User: The target is the tRNA-binding domain of methionine--tRNA ligase from Methanoculleus marisnigri.

Target sequence: EFGNLDIRIAKVVSAEPIKGSKKLYKLVVDLGSEKRQVVSGIAQFYAPDELVGKDVALIANLAPAKIFGVESRGMILAAGDEASLLVPLRPVKPGTKIR

Starting nanobody: EVQLVESGGGLVQPGGSLTLSCAASGFSVRTHSMAWYRQAPGKKRELVAGIRILGGTKYMDSVKGRFTISRDNAKNSVYLQMNSLRAEDTAVYYCARIPVNLLDSEYAQHWGQGTLVTVSS

Co-folded model of the target and the binder:
């Protein structure tokens, strides 16, 4: 079951609020082989400058979705009600799969 | 075409139990967060229970210990087991899928028509 999800480390390139929602960011993340747009519900917990440059865990094989008119091709993993982001303890290349 | 069809509602006495079902088509329930919401007459729609992609669940406080959300990937369905029902649980119950890691109803996409649960003597 877990092995059906493709989870990778991605680097946040940009984070922008989405019009109409105070909880959503449009993120662009770097997977090494491509940059990818992802919508994430972390805006109430993080400022954009706190996110840009950070490595985060991403589910990379979800079907595209459109949320408030913005396409999302993945999901950023977080823990708890305050969206504590999962980050690698030591740096890895963008796009590295977790095992 | 994405569709969600709720069933299992009905009239039940206080203290009774019901199982609600949400049959999904056009997508796999294992690739989305799924949730049950309810709306009583004159009230706002409120989250009852949600189940996230990796299996984490969240319940509104008044239903914790009484309601259980579950997912059956083989049947592509989501369930809400409701035990120890109270009059305050009377509402139309809706299933929805949510494409982000938020369970607020404003982020839910694709709703069913709902199933009525009436808890009355």
């Amino acid at each position: 079951e877990f092995g059906n999800l493709d989870i990778r480390i991605a680097k946040v390139v940009s984070a922008e609020p989405i019009k109409g929602s105070k909880k959503l960011y449009k993120l662009v993340v770097d997977l090494g082989s491509e940059k990818r747009q992802v919508v994430s519900g972390i805006a109430q917990f993080y400022a954009p400058d706190e996110l840009v440059g950070k490595d985060v865990a991403l589910i990379a094989n979800l079907a595209p979705a459109k949320i408030f008119g913005v396409e999302s091709r993945g999901m950023i993993l977080a823990a708890g009600d305050e969206a504590s982001l999962l980050v690698p303890l030591r740096p890895v290349k963008p796009g590295t799969k977790i095992r | 075409e994405v569709q969600l069809v709720e069933s299992g509602g009905g009239l039940v006495q206080p203290g009774g139990s019901l199982t609600l079902s949400c049959a999904a088509s056009g997508f796999s329930v294992r690739t989305h967060s799924m949730a049950w919401y309810r709306q009583a007459p004159g009230k706002k729609r409120e989250l009852v229970a949600g189940i996230r992609i990796l299996g984490g669940t969240k319940y509104m406080d008044s239903v914790k210990g009484r309601f259980t959300i579950s997912r059956d990937n083989a049947k592509n369905s989501v369930y809400l087991q409701m035990n120890s029902l109270r009059a305050e649980d009377t509402a139309v119950y809706y299933c929805a899928r949510i494409p982000v890691n938020l369970l607020d109803s404003e982020y839910a996409q694709h709703w069913g028509q709902g199933t009525l649960v009436t808890v009355s003597s």

Expert: Every structure and binding effect discussed here is computed rather than measured.

User: Do Leu102 to Asn, Asp104 to Gln and Tyr107 to Met, in the binder's CDR3, together improve recognition of the target?

Expert: No, predicted recognition worsens sharply. Originally, Leu102 rests against target Lys23 and Gly41, Asp104 forms a salt bridge with that lysine, and Tyr107 hydrogen-bonds to target Ser21 while contacting Lys23, Leu24 and Phe68. The variant cannot be placed reliably, perhaps because it gives up nonpolar packing and a charge pair at once.

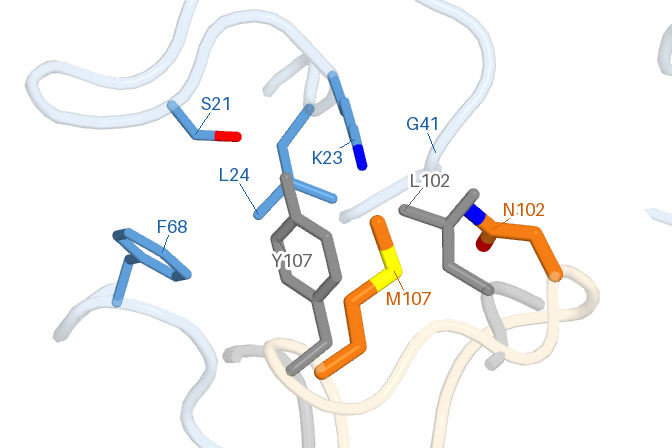
Tyr107 to Met and Leu102 to Asn near target Lys23, Gly41 and Phe68, with old side chains gray, new ones orange and target residues blue. Dashes in these pictures mark polar contacts in a single prediction; only those that persist from model to model count as bonds in the text.

User: Good or bad for binding: Gln109 to Asp in CDR3?

Expert: Neither, by prediction, so the starting design remains the incumbent. Gln109 hydrogen-bonds to the backbone of target Lys66, while the shorter aspartate finds no lasting partner. That bond appears dispensable.

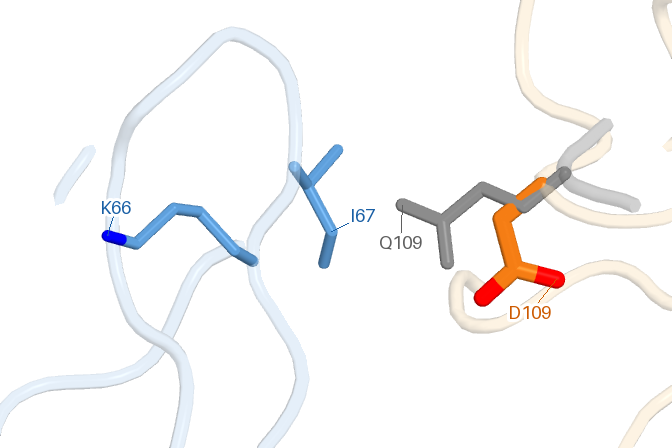
Gln109 to Asp beside target Lys66 and Ile67.

User: With Arg30 to Val in CDR1 and Lys58 to Ala in CDR2, does the variant still hold on as well?

Expert: Yes, about as well in the model, and the incumbent stays. Position 30 trades a faint contact with target Asn4 for one with Glu1, and position 58 stops grazing target Asp81. Binder Asn101 gains packing against target Met75, without net benefit.

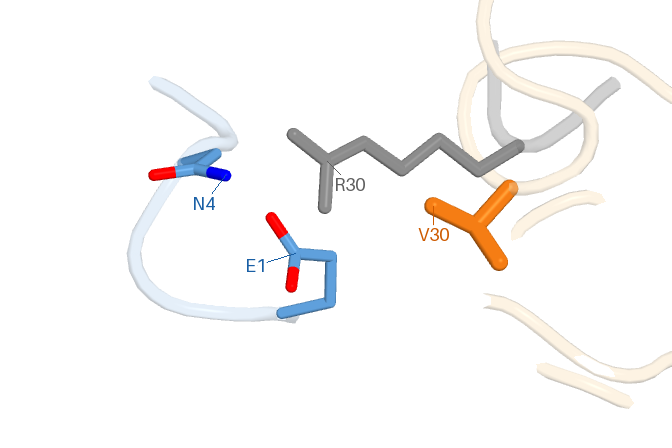
Arg30 to Val near target Glu1 and Asn4.

User: Give me a call on Arg30 to Leu: keep, cut, or indifferent?

Expert: Keep; predicted binding improves, making this the incumbent. Arginine only brushes target Asn4 and leucine only brushes target Glu1, so the contacts do not explain the gain.

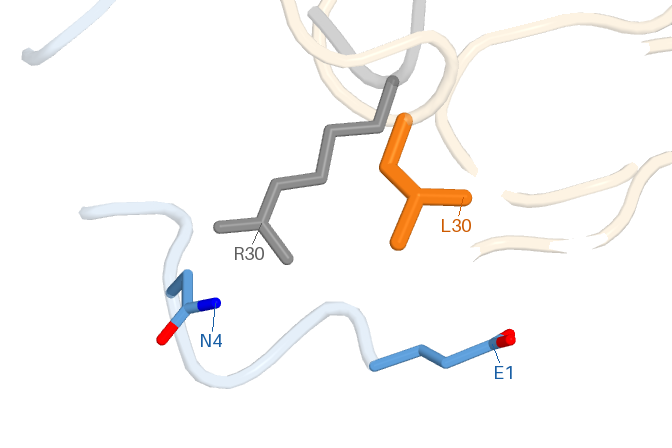
Arg30 to Leu near target Glu1 and Asn4.

User: Is Leu54 to Ala in CDR2, with Leu102 to Ser, an upgrade or a downgrade?

Expert: A large predicted downgrade. Leu54 lies against target Phe2 and Leu77, and Leu102 against target Lys23 and Gly41. With both shortened, no dependable binding geometry emerges, plausibly because two separate patches lose their nonpolar cover.

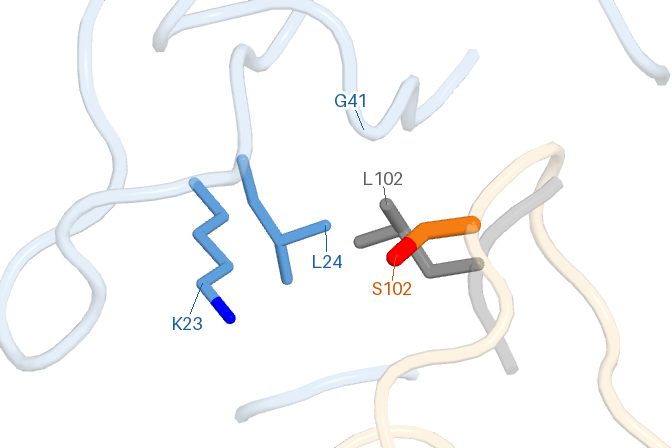
Leu102 to Ser beside target Lys23, Leu24 and Gly41.

User: Does Val100 to Pro with Asp104 to Pro, both in CDR3, improve binding, or is it a liability?

Expert: It is a severe liability in the prediction. Val100 contacts target Ile67 and Asp104 pairs with target Lys23, whereas the variant's placement is uncertain. Proline cannot form that salt bridge, and two prolines may also distort the loop.

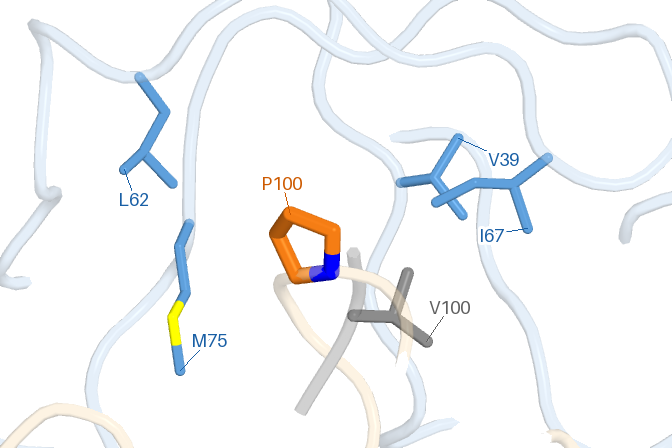
Val100 to Pro among target Val39, Leu62, Ile67 and Met75.

User: Does Leu54 to Gly alone confer improved recognition?

Expert: No, computed recognition worsens. Glycine has no side chain to replace leucine's contacts with target Phe2 and Leu77, which suggests that covering this hydrophobic patch matters.

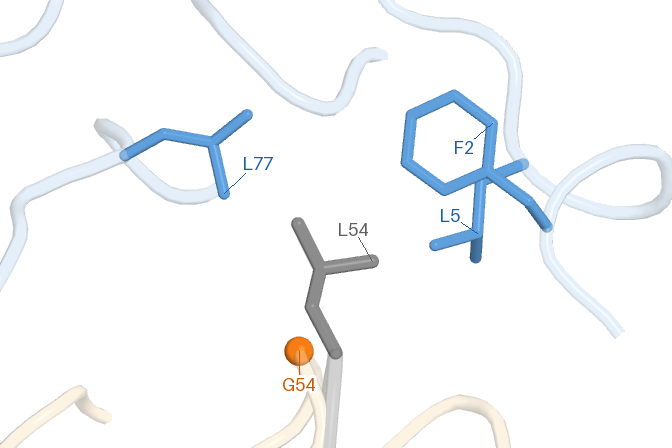
Leu54 to Gly beside target Phe2, Leu5 and Leu77.

User: Good or bad for binding: Leu54 to Tyr?

Expert: Very bad, as modelled. Tyrosine still meets target Leu77 and adds a hydrogen bond to the backbone of target Ala78, but loses Phe2. Taken with glycine, this implies a site suited to a medium-sized nonpolar side chain.

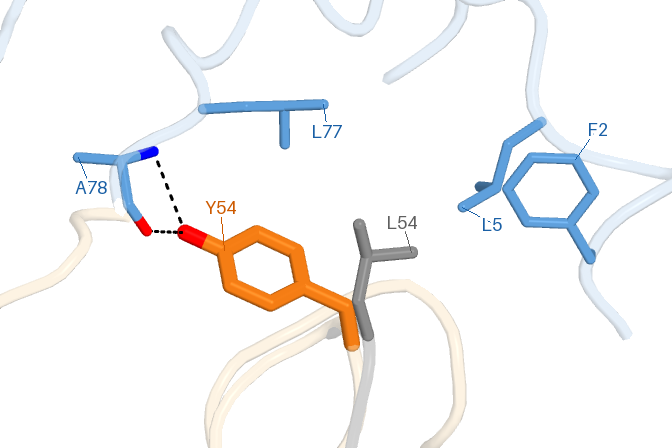
Leu54 to Tyr beside target Phe2, Leu77 and Ala78.

User: Does the variant with Glu106 to Met, in CDR3, hold on as well as before?

Expert: No, it is expected to hold on far less well. Glutamate only skims target Phe68, while methionine settles against it. That looks favorable, so the contacts leave the loss unexplained.

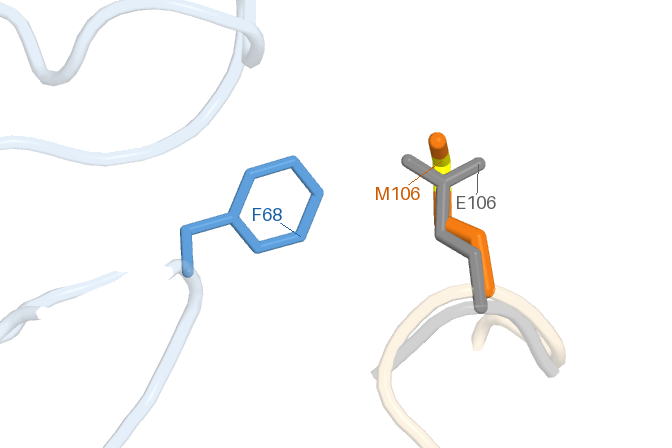
Glu106 to Met beside target Phe68.

User: Your call on Ile53 to Asp in CDR2 with Pro99 to Trp in CDR3: keep, cut, or indifferent?

Expert: Cut; predicted binding falls steeply. Ile53 nestles against target Ile59, Leu62 and Met75, and Pro99 against target Ile67, but the variant has no convincing fit. A charge in a greasy patch, a bulky ring replacing compact proline, or both could be responsible.

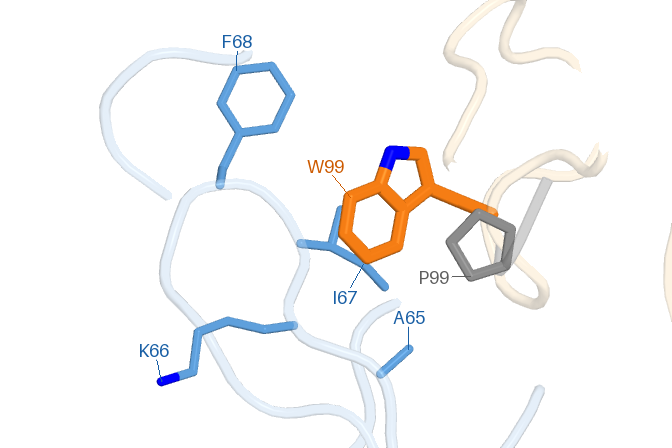
Pro99 to Trp, overlaid on the incumbent's pose, near target Ala65, Lys66, Ile67 and Phe68.

User: Is Val100 to Ile with Asn101 to Asp, in CDR3, an upgrade or a downgrade?

Expert: A predicted upgrade, and both substitutions enter the incumbent. Position 100 still contacts target Ile67, and position 101 target Met75. The larger isoleucine may fill the hydrophobic space better, but the partners are unchanged and neither substitution can be credited alone.

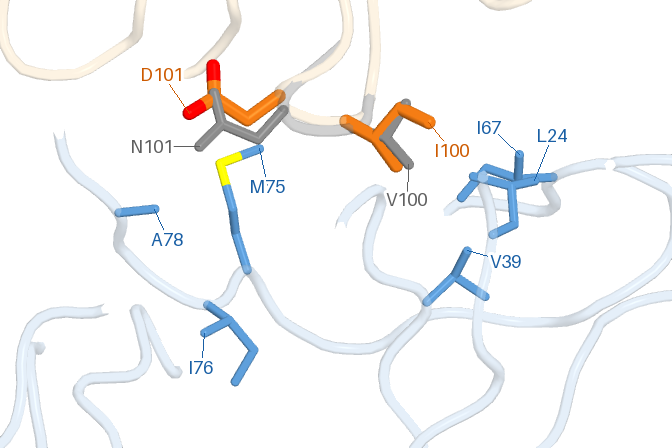
Val100 to Ile and Asn101 to Asp near target Val39, Ile67 and Met75.

User: Do Thr31 to Phe and Thr31's CDR1 neighbor His32 to Tyr improve binding, or are they a liability?

Expert: They improve modelled binding, and both carry forward. Thr31 scarcely reaches target Leu62, whereas phenylalanine lies across target Asn4, Leu5 and Leu62. Position 32 goes from no stable contact to brushing target Ala63, and binder Leu30 now rests on target Asn4. Broader coverage of this partly hydrophobic surface probably helps.

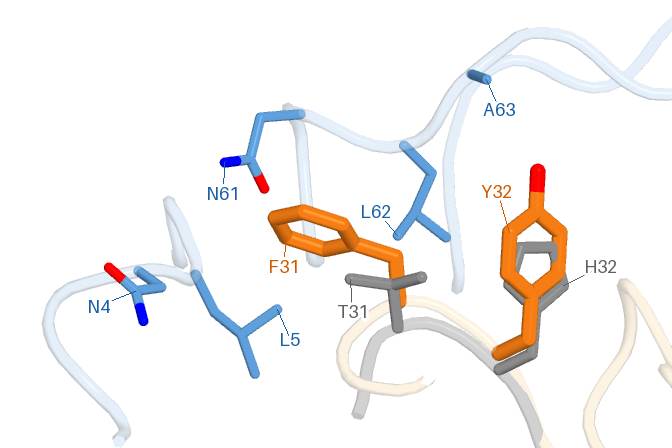
Thr31 to Phe and His32 to Tyr near target Asn4, Leu5, Leu62 and Ala63.

User: Does Asp104 to Glu with Tyr107 to Phe improve recognition?

Expert: No; predicted recognition is about the same, and the incumbent stands. Glutamate preserves the salt bridge to target Lys23. Phenylalanine loses the hydrogen bond to target Ser21 but keeps Leu24 and Phe68 and adds Lys23, suggesting the hydroxyl is optional.

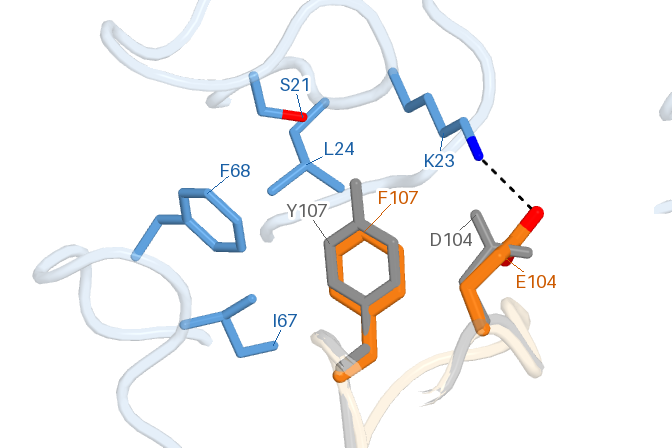
Tyr107 to Phe and Asp104 to Glu near target Ser21, Lys23, Leu24 and Phe68.

User: Good or bad: Leu30 to Ile, Ile100 to Val and Tyr107 to Phe?

Expert: Neither, as computed, so none is adopted. Position 30 keeps target Asn4. Ile100 by now contacts target Val39, Ser40 and Ile67, of which valine retains only Ile67, and Phe107 again exchanges target Ser21 for Lys23. New hydrogen bonds from binder Asp101 to target Ser40 and the Gly41 backbone may offset the lost packing.

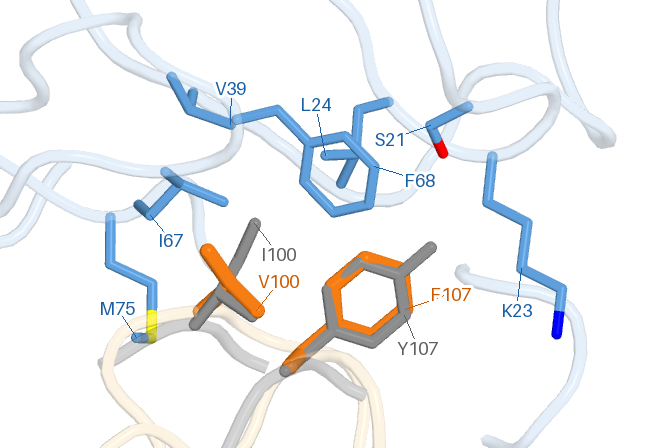
Tyr107 to Phe and Ile100 to Val near target Leu24, Val39, Ile67 and Phe68.

User: With Leu54 to Tyr, Leu102 to Tyr and Glu106 to Tyr, does the binder hold on as well?

Expert: No, its predicted hold is much weaker. The leucines cover target Phe2, Leu77, Lys23 and Gly41, and Glu106 grazes target Phe68; the variant's contacts cannot be assigned with confidence. Tyr54 is already unfavorable alone, so this says little about the other two.

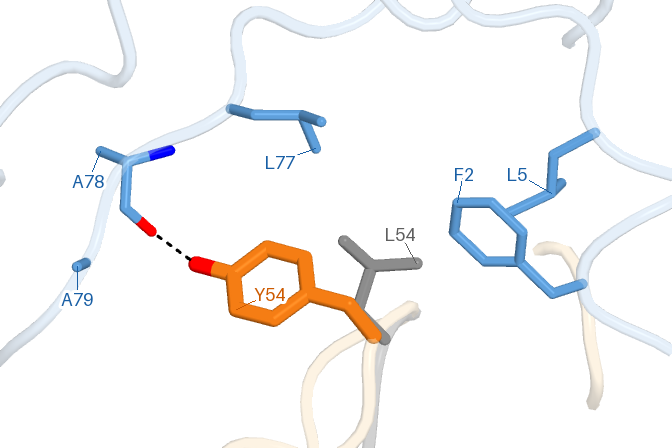
Leu54 to Tyr near target Phe2, Leu5, Leu77 and Ala78.

User: Keep, cut, or indifferent: Leu54 to Ile with Tyr107 to Leu?

Expert: Cut; computed binding worsens greatly. Ile54 keeps target Phe2 and Leu77 and adds Leu5, while Leu107 keeps target Leu24 and Phe68 without the Ser21 bond. Binder Pro99 loses target Ala65. These modest shifts hardly explain the drop, though altered branching at 54 or the missing ring at 107 may matter.

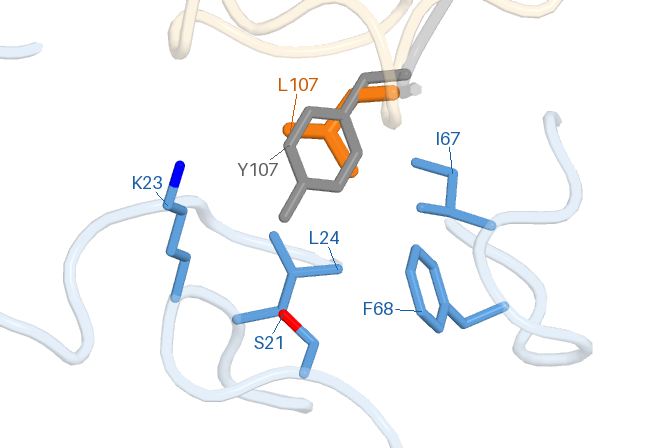
Tyr107 to Leu beside target Ser21, Leu24 and Phe68.

User: Is Arg52 to Asp in CDR2, with Pro99 to Tyr and Asp104 to Glu, an upgrade or a downgrade?

Expert: A major predicted downgrade, with no trustworthy placement. In the incumbent, Arg52 just reaches target Asp81, Pro99 sits on target Ala65 and Ile67, and Asp104 pairs with target Lys23. Since Glu104 is tolerated in another variant, likelier causes are repulsion from Asp81 or crowding at 99.

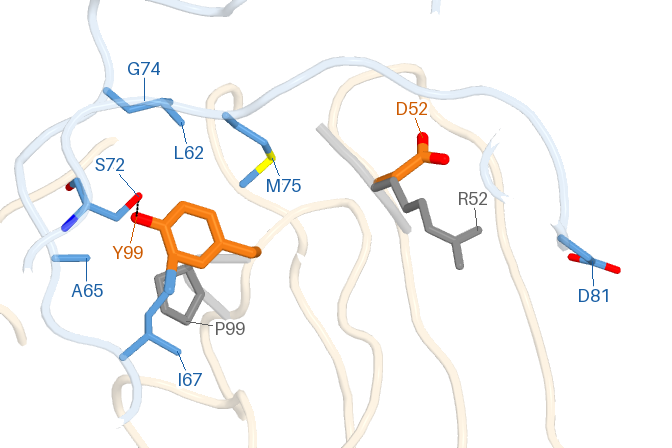
Pro99 to Tyr and Arg52 to Asp near target Ala65, Ile67 and Asp81.

User: Does Leu30 to Tyr with Pro99 to Tyr improve binding, or is it a liability?

Expert: The model makes it a serious liability. Position 30 shifts from target Asn4 to Leu5. Tyr99 retains target Ala65 and Ile67, but binder Gln109 loses its bond to the target's Lys66 backbone. As that bond seems dispensable, its loss may signal a displaced loop, though Tyr30 could also contribute.

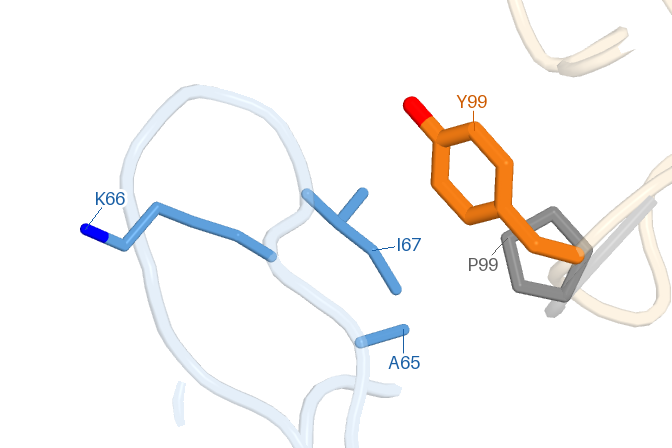
Pro99 to Tyr beside target Ala65, Lys66 and Ile67.

User: Does Ser33 to Val in CDR1, with Leu103 to Phe and Tyr107 to Phe in CDR3, improve recognition?

Expert: Yes, predicted recognition improves, and this becomes the incumbent. Unlike serine, Val33 lightly touches target Met75, while neither residue at 103 makes a lasting contact. Phe107 keeps target Leu24 and Phe68 but loses Ser21. Elsewhere, binder Lys58 gains a salt bridge to target Asp81, Asp104 adds packing against target Lys23, and Asp101 leaves target Met75. The benefit may therefore be indirect, and no single substitution can claim it.

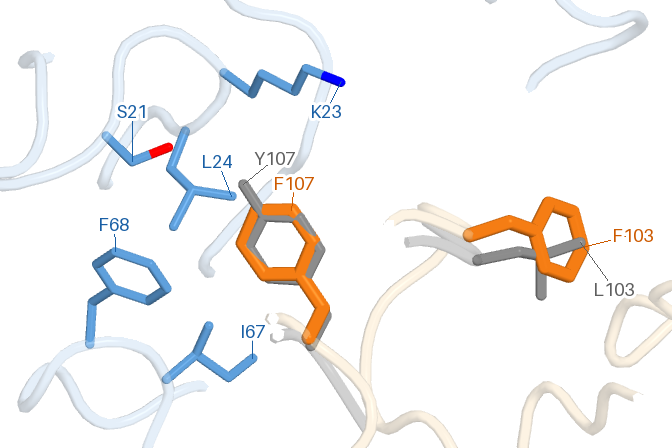
Tyr107 to Phe and Leu103 to Phe with target Lys23, Leu24 and Phe68.

User: Which design is best overall, and what does this target want from a binder?

Expert: The latest incumbent is best, with predicted binding far better than the start and a confidently modelled interface. It carries the new residues Leu30, Phe31, Tyr32, Val33, Ile100, Asp101, Phe103 and Phe107.

Final sequence: EVQLVESGGGLVQPGGSLTLSCAASGFSVLFYVMAWYRQAPGKKRELVAGIRILGGTKYMDSVKGRFTISRDNAKNSVYLQMNSLRAEDTAVYYCARIPIDLFDSEFAQHWGQGTLVTVSS

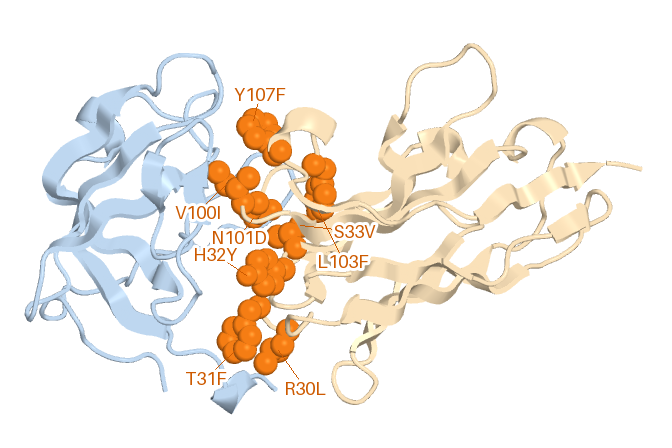
The final complex, with the target pale blue, the binder pale orange and side chains that differ from the start as orange spheres.

The predictions favor a hydrophobic interface spanning all three CDRs. In CDR1, that means aliphatic Leu30 against target Glu1 and Asn4, and aromatic Phe31 over target Asn4, Leu5 and Leu62. In CDR2, Ile53 covers target Leu5, Ile59, Leu62 and Met75, while Leu54 covers target Phe2, Leu5 and Leu77. In CDR3, compact Pro99 and aliphatic Ile100 share target Ile67, Leu102 meets target Lys23 and Gly41, and either phenylalanine or tyrosine at 107 suits target Leu24 and Phe68.

Complementary charges complete the modelled interface, with an acidic side chain at 104 for target Lys23, and Arg52 and Lys58 for target Asp81. The predictions argue directly against glycine or tyrosine at 54 and methionine at 106. From combined substitutions only, they also caution against large rings at 99, aspartate at 52 or 53, small polar residues at 102, prolines at 100 and 104, and losing the ring at 107.